# Mutating a minibinder against BolA-like protein

The target was BolA-like protein.

Target sequence: MNVGRPLANSMRKKISDALKPSVLEIVDESWQHAGHSGNPSGDASAETHFNVEIVSEMFEGLNQVKRQRKVYQLLEEEFNEKGLHALQMKTKTPEEYELSAKK

Starting binder sequence: SLSPEMRELMRRIFKKTIKIMRELGFNPSLVKDAEQKLEAGEIEELGVMIRSVAFALPERFEKVLKRLKEEGVSEEDIEKLLYYLYFNQ

Predicted starting complex, target first:
């Protein structure tokens, strides 16, 4: 039964509002960190680990560290209070995205 | 992948880092997950978690770094930690 995706929804809204991305993919990878036999989290439905891809013109002129810092700063509450443990990301300008898509 | 020597260095620093994060009141679910990854030897995954925290909570992570120095982690080892977290991607 669908319990909802409050953390993913919050991330989508905050990133969309701040970065106006042309591409935003948010993938919940929490299942890789919730062991059935070892159950390290204790809650198989927990939203804790994400991988995102963000394409935005707002990344132009910024190196990868600065791009990632801009994204992470949007999500302080999620890490501080809402159970987000880890976020991996790919951050691209639209030009970089088009070049990578041709390959 | 990390050399065996660097992997062991990160493991020792990460152990202290997690302890300090617990003492400073970081989210208990996050701390427990980090402790479990450390115990399981999942150093790379733990590195992703600590990196995420360092970027998302920079003021809180600076307090962690201060505590690491106070507990005897050398400036050289702090530099290796920061390089691993921010630039070894």
């Amino acid at each position: 039964m669908n319990v909802g995706r409050p953390l993913a929804n919050s991330m989508r809204k905050k990133i969309s509002d701040a970065l106006k991305p042309s591409v935003l993919e948010i993938v919940d990878e929490s299942w890789q960190h919730a062991g059935h036999s070892g159950n390290p989290s204790g809650d198989a439905s927990a939203e804790t680990h994400f991988n995102v891809e963000i394409v935005s013109e707002m990344f132009e002129g910024l190196n990868q560290v600065k791009r990632q810092r801009k994204v992470y700063q949007l999500l302080e509450e999620e890490f501080n209070e809402k159970g987000l443990h880890a976020l991996q990301m790919k951050t691209k300008t639209p030009e970089e995205y088009e070049l990578s898509a041709k390959k | 992948s990390l050399s065996p020597e660097m992997r062991e260095l990160m493991r020792r620093i990460f152990k202290k880092t997690i302890k300090i994060m617990r003492e400073l009141g970081f989210n208990p679910s996050l701390v427990k997950d980090a402790e479990q990854k450390l115990e399981a030897g999942e150093i790379e995954e733990l590195g992703v978690m600590i990196r995420s925290v360092a970027f998302a909570l920079p003021e809180r992570f600076e307090k962690v770094l201060k505590r690491l120095k106070e507990e005897g982690v050398s400036e050289e080892d702090i530099e290796k930690l920061l390089y691993y977290l921010y630039f070894n991607q």

All structures and binding outcomes here were predicted by computer rather than measured.

## A56S and L57N

Together, A56S and L57N were predicted to diminish binding greatly. At the end of binder helix 3, A56 had rested against target Y72 and F79, and the loop residue L57 against E76, F79 and N80. Serine kept only F79, asparagine scarcely reached N80, and binder R60 lost its hydrogen bond to N80. Polar replacements probably covered this partly aromatic surface poorly.

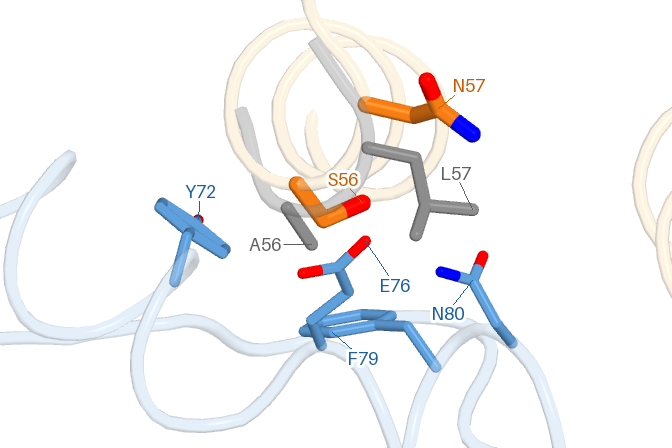
A56S and L57N, with old side chains in gray, new ones in orange, and target Y72, E76, F79 and N80 in blue. The close-ups each come from a single predicted structure, whose polar contacts are dashed; the description keeps to bonds found in a majority of the models.

## K37I and M49V

The K37I, M49V mutant ranked far worse than the parent sequence. In binder helix 2, isoleucine still touched target H33 but could not form lysine's hydrogen bond. In helix 3, the shorter valine only grazed target H85, which methionine had leaned against. Either change could have been responsible.

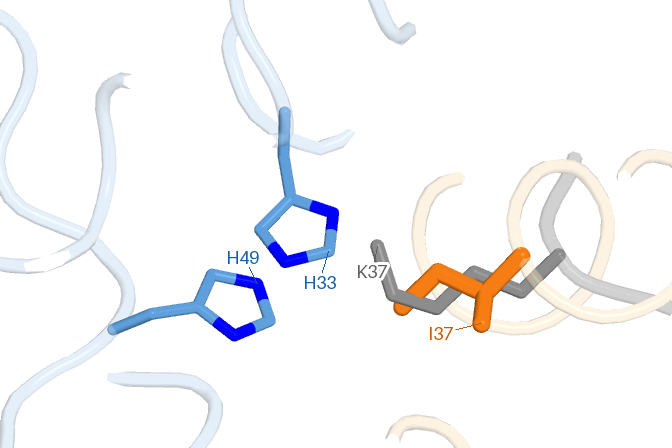
K37I with target H33 and H49.

## K32L, M49F and R60A

K32L, M49F and R60A brought a large predicted loss. The mutant could not be placed reliably on the target, leaving its contacts unknown. Previously, binder K32 had brushed target P40, M49 had lain against H85, and R60 had hydrogen-bonded to N80, a bond that alanine's side chain cannot make.

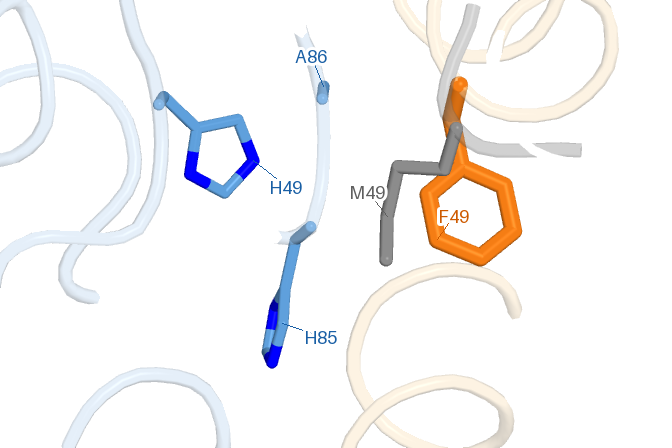
M49F with target H49, H85 and A86.

## D33E and Y86L

D33E with Y86L was predicted to boost binding, and this mutant became the parent sequence. The longer glutamate in binder helix 2 preserved the hydrogen bonds to target H49 and H85, though it no longer nestled against H85. In helix 5, leucine settled onto target V65, which tyrosine had hardly reached. That hydrophobic pairing may explain the gain, but neither mutation was tested alone.

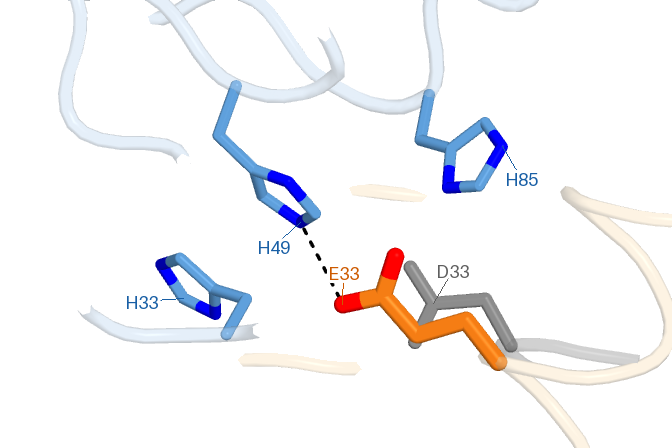
D33E with target H33, H49 and H85.

## V48A, F55Q and Q89E

The combination of V48A, F55Q and Q89E was predicted to be strongly deleterious. In binder helix 3, A48 lost valine's contact with target Q88. F55 had spanned target V65, R69 and Y72, with a backbone hydrogen bond to Q73, whereas glutamine retained only Y72. The binder's terminal residue 89, already peripheral, made no lasting contact. Thinner packing along helix 3 was a plausible cause.

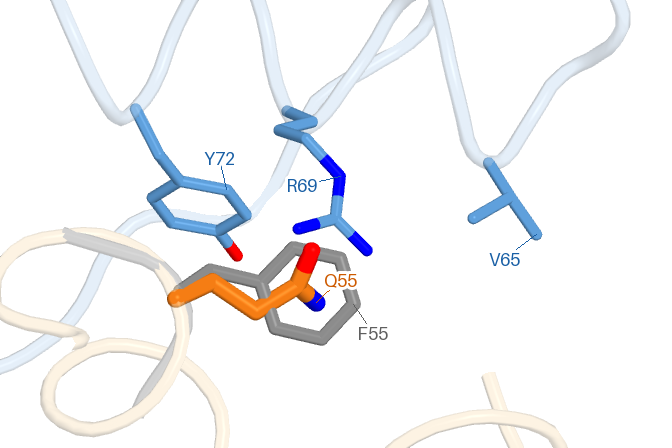
F55Q with target V65, R69 and Y72.

## L30H and S52I

With L30H and S52I, the binder ranked far worse, and its position on the target was uncertain. Binder L30 had contacted target H85 through packing and a backbone hydrogen bond. S52 had sat against target Y72 and F79 while hydrogen-bonding to the L87 backbone. Isoleucine is bulkier and has no hydroxyl, so it may have fitted badly there, although L30H could also have contributed.

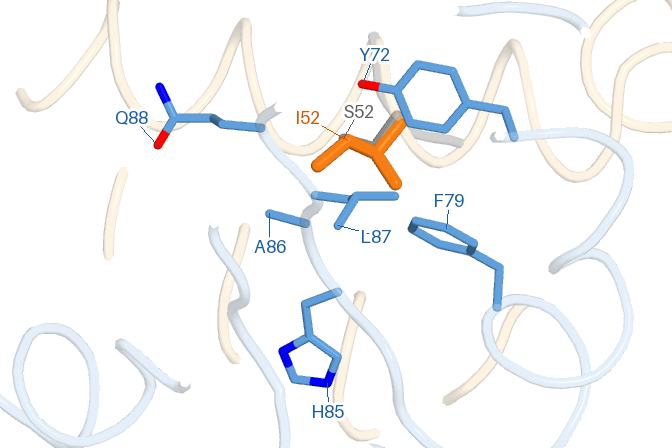
S52I, overlaid on the parent's pose, with target Y72, F79, H85, A86, L87 and Q88.

## E33D, K37R and L57F

A large predicted loss followed E33D, K37R and L57F. Binder D33 kept the bonds to target H49 and H85, and R37 bonded to H49 as well as H33. However, F57 lost target E76, binder A56 left Y72, and the hydrogen bonds from binder L30 to H85 and R60 to N80 disappeared. The added contacts in helix 2 apparently could not compensate.

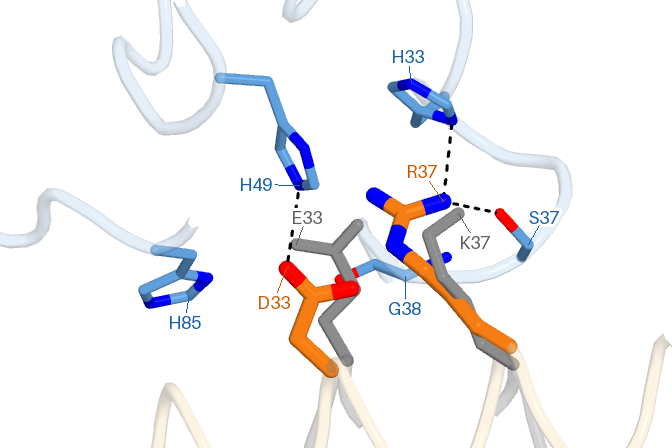
E33D and K37R with target H33, S37, G38, H49 and H85.

## F55N and A56Y

F55N and A56Y were predicted to diminish binding sharply. No dependable arrangement of the complex emerged, so any explanation is tentative. Asparagine removed the ring that had covered target V65, R69 and Y72, while tyrosine may have crowded the space alanine had occupied beside target Y72 and F79.

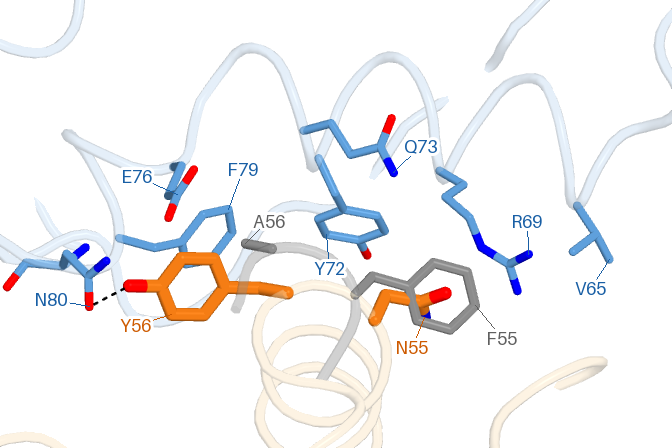
F55N and A56Y with target V65, R69, Y72, Q73, E76, F79 and N80.

## K37I and M49V with E33 and L86

On the updated parent sequence, K37I and M49V again ranked far worse. Binder I37 lost steady contact with the target, and V49 only skimmed target H85 and A86. Binder E45 took over hydrogen bonding to target H33, but S52 slipped off Y72 and L57 off F79, suggesting effects well beyond the mutated sites.

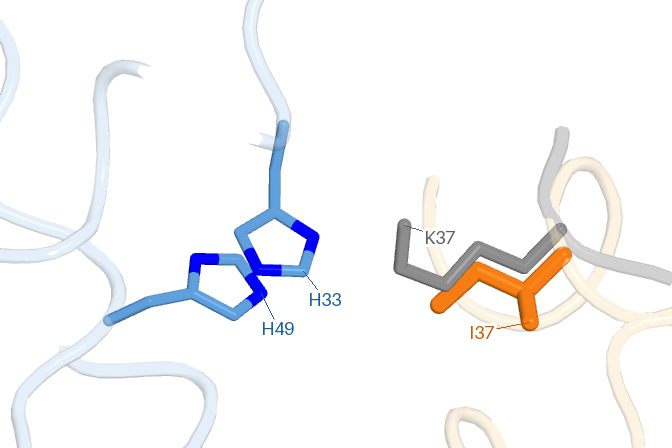
K37I with target H33 and H49.

## M49L and F55V

Predicted binding fell steeply with M49L and F55V. Binder L49 maintained contact with target H85. V55 touched target Q68, R69 and Y72, but lost V65 and the backbone bond to Q73. The hydrogen bonds from binder L30 to H85 and R51 to Y72 also vanished, although S52 gained one to Y72. Hydrophobicity at these positions was evidently not enough.

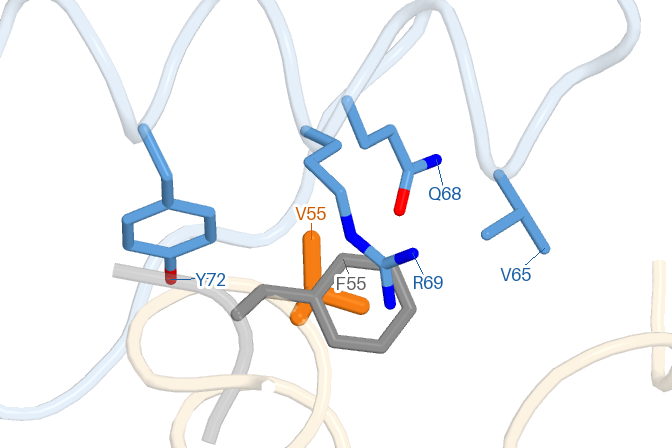
F55V with target V65, Q68, R69 and Y72.

## E42V, F55M and L57F

E42V, F55M and L57F together were predicted to be highly deleterious. Binder loop residue 42 gave up a marginal contact with target S37. M55 covered target V65, Q68, R69 and Y72, its backbone bond shifting from Q73 to R69, and F57 kept leucine's partners. Binder R60 lost its bond to target N80, but the contacts otherwise did little to explain so large a drop.

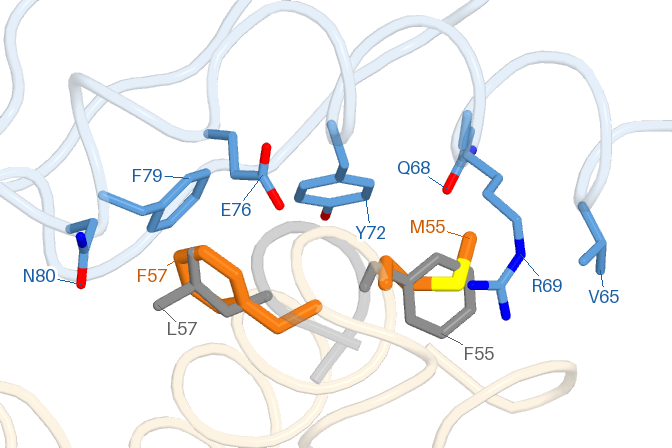
F55M and L57F with target V65, Q68, R69, Y72, E76, F79 and N80.

## K37H and R60Y

The mutant carrying K37H and R60Y ranked much worse. Binder H37 hardly reached target H33, and Y60, in helix 4, made no stable contact in place of arginine's bond to target N80. Binder L57 also left F79. The rings probably lacked the flexible reach of lysine and arginine.

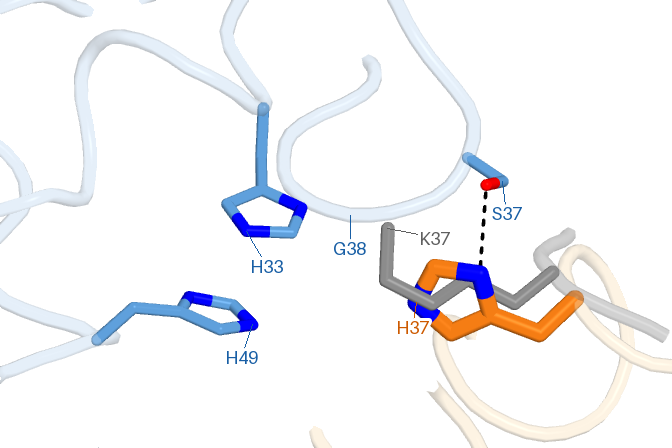
K37H with target H33, S37, G38 and H49.

## K37I and L86F

Pairing K37I with L86F gave a large predicted loss. Binder I37 again disengaged from target H33, which bonded to binder E45 instead, and L57 lost target F79. Like the original tyrosine, binder F86 only brushed target V65, suggesting that leucine's shape suited this spot better than a ring.

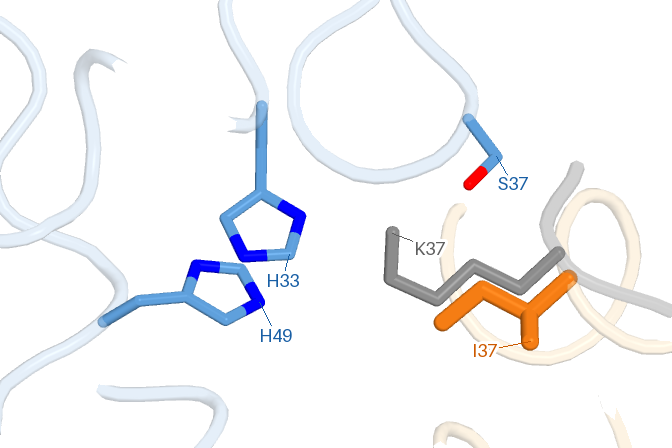
K37I with target H33, S37 and H49.

## R51K and L57I

R51K and L57I were predicted to diminish binding, though less severely. In binder helix 3, lysine kept the hydrogen bond to target Q68 but not to Y72. Binder I57 retained target E76 and N80 but lost F79. Even these conservative substitutions shed contacts without adding any.

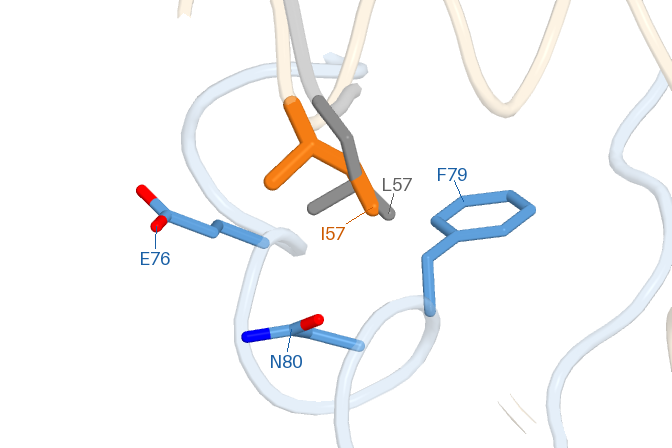
L57I with target E76, F79 and N80.

## E45D and L57F

The E45D, L57F mutant ranked far below the parent sequence. Binder residue 45 remained marginal to target H33, and F57 still touched E76, F79 and N80. Yet binder A56 lost target Y72, and R60 lost its bond to N80. That bond disappeared in every L57F mutant, hinting that the larger ring disturbed its neighbors.

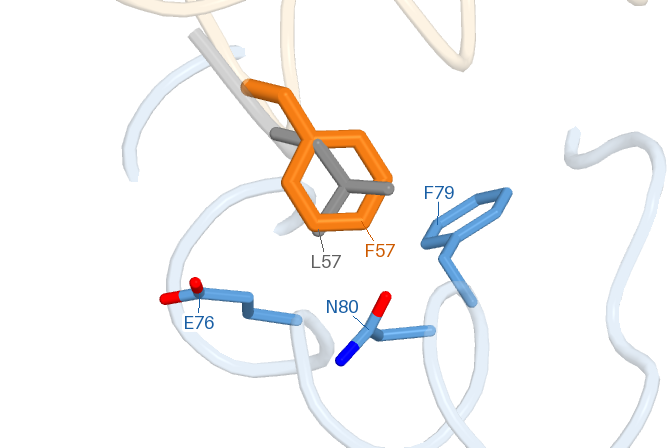
L57F with target E76, F79 and N80.

## L30I, R51V and P58H

L30I, R51V and P58H produced a predicted loss. Binder I30 stayed against target H85 but lost the backbone bond. V51 could not make arginine's hydrogen bonds to target Q68 and Y72, and H58, at the start of helix 4, scarcely met target Q73, where proline had rested. Any of these could have mattered.

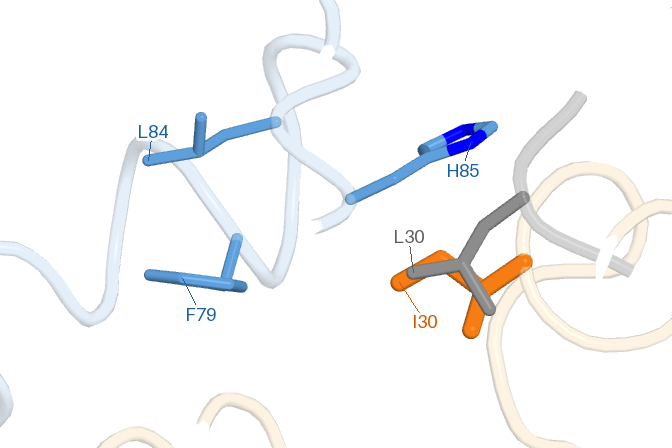
L30I with target F79, L84 and H85.

## L30Y, V53M and F55E

L30Y, V53M and F55E were predicted to be beneficial, and the mutant replaced the parent sequence. Binder Y30 preserved the packing and backbone bond with target H85. In helix 3, the longer M53 lay against target F79, which valine had only grazed. E55 gave up target V65 but kept Y72 and the backbone bond to Q73, and formed a salt bridge with R69.

Binder R51 and A56 lost their contacts with target Y72, and L57 lost F79, so these were not indispensable. Charge pairing and methionine's reach may have compensated, but no mutation was isolated.

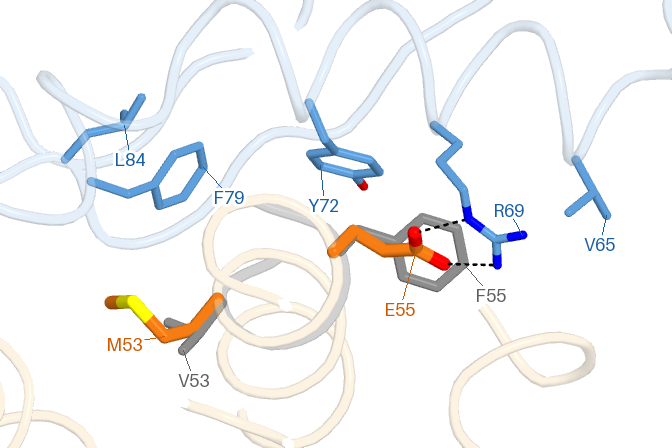
F55E and V53M with target V65, R69, Y72, F79 and L84.

## The resulting design

The best design carried L30Y, D33E, V53M, F55E and Y86L. It ranked better than the starting binder, with a confidently predicted interface.

Final binder sequence: SLSPEMRELMRRIFKKTIKIMRELGFNPSYVKEAEQKLEAGEIEELGVMIRSMAEALPERFEKVLKRLKEEGVSEEDIEKLLYYLLFNQ

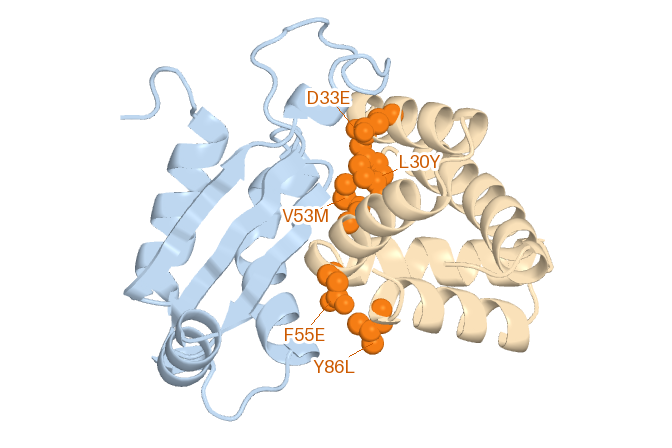
The final complex, with the target in pale blue, the binder in pale orange, and side chains that differ from the start as orange spheres.

## What this target wants from a binder

Because mutations came in groups, these preferences are inferences. At the target's histidines, the predictions favor hydrogen-bonding partners from binder helix 2: S29 for H85, an acidic residue 33 for H49 and H85, and K37 for H33. Tyrosine or leucine at binder position 30, together with M49, supplies packing against H85.

Along the target's helical face, they favor a small S52 that can bond to the target L87 backbone, and nonpolar M53 and A56 against F79. Binder position 55 suits glutamate opposite target R69, or phenylalanine spread across that surface. Binder R51 and R60 provide long hydrogen-bond donors for target Q68 and N80, while V48, L57, P58 and L86 cover Q88, E76, Q73 and V65, respectively.

The predictions argue against combinations that replace binder K37, M49, L57 or R60, add bulk at 52 or 56, or put uncharged polar residues at 55. Extra hydrophobic bulk alone is not expected to improve binding.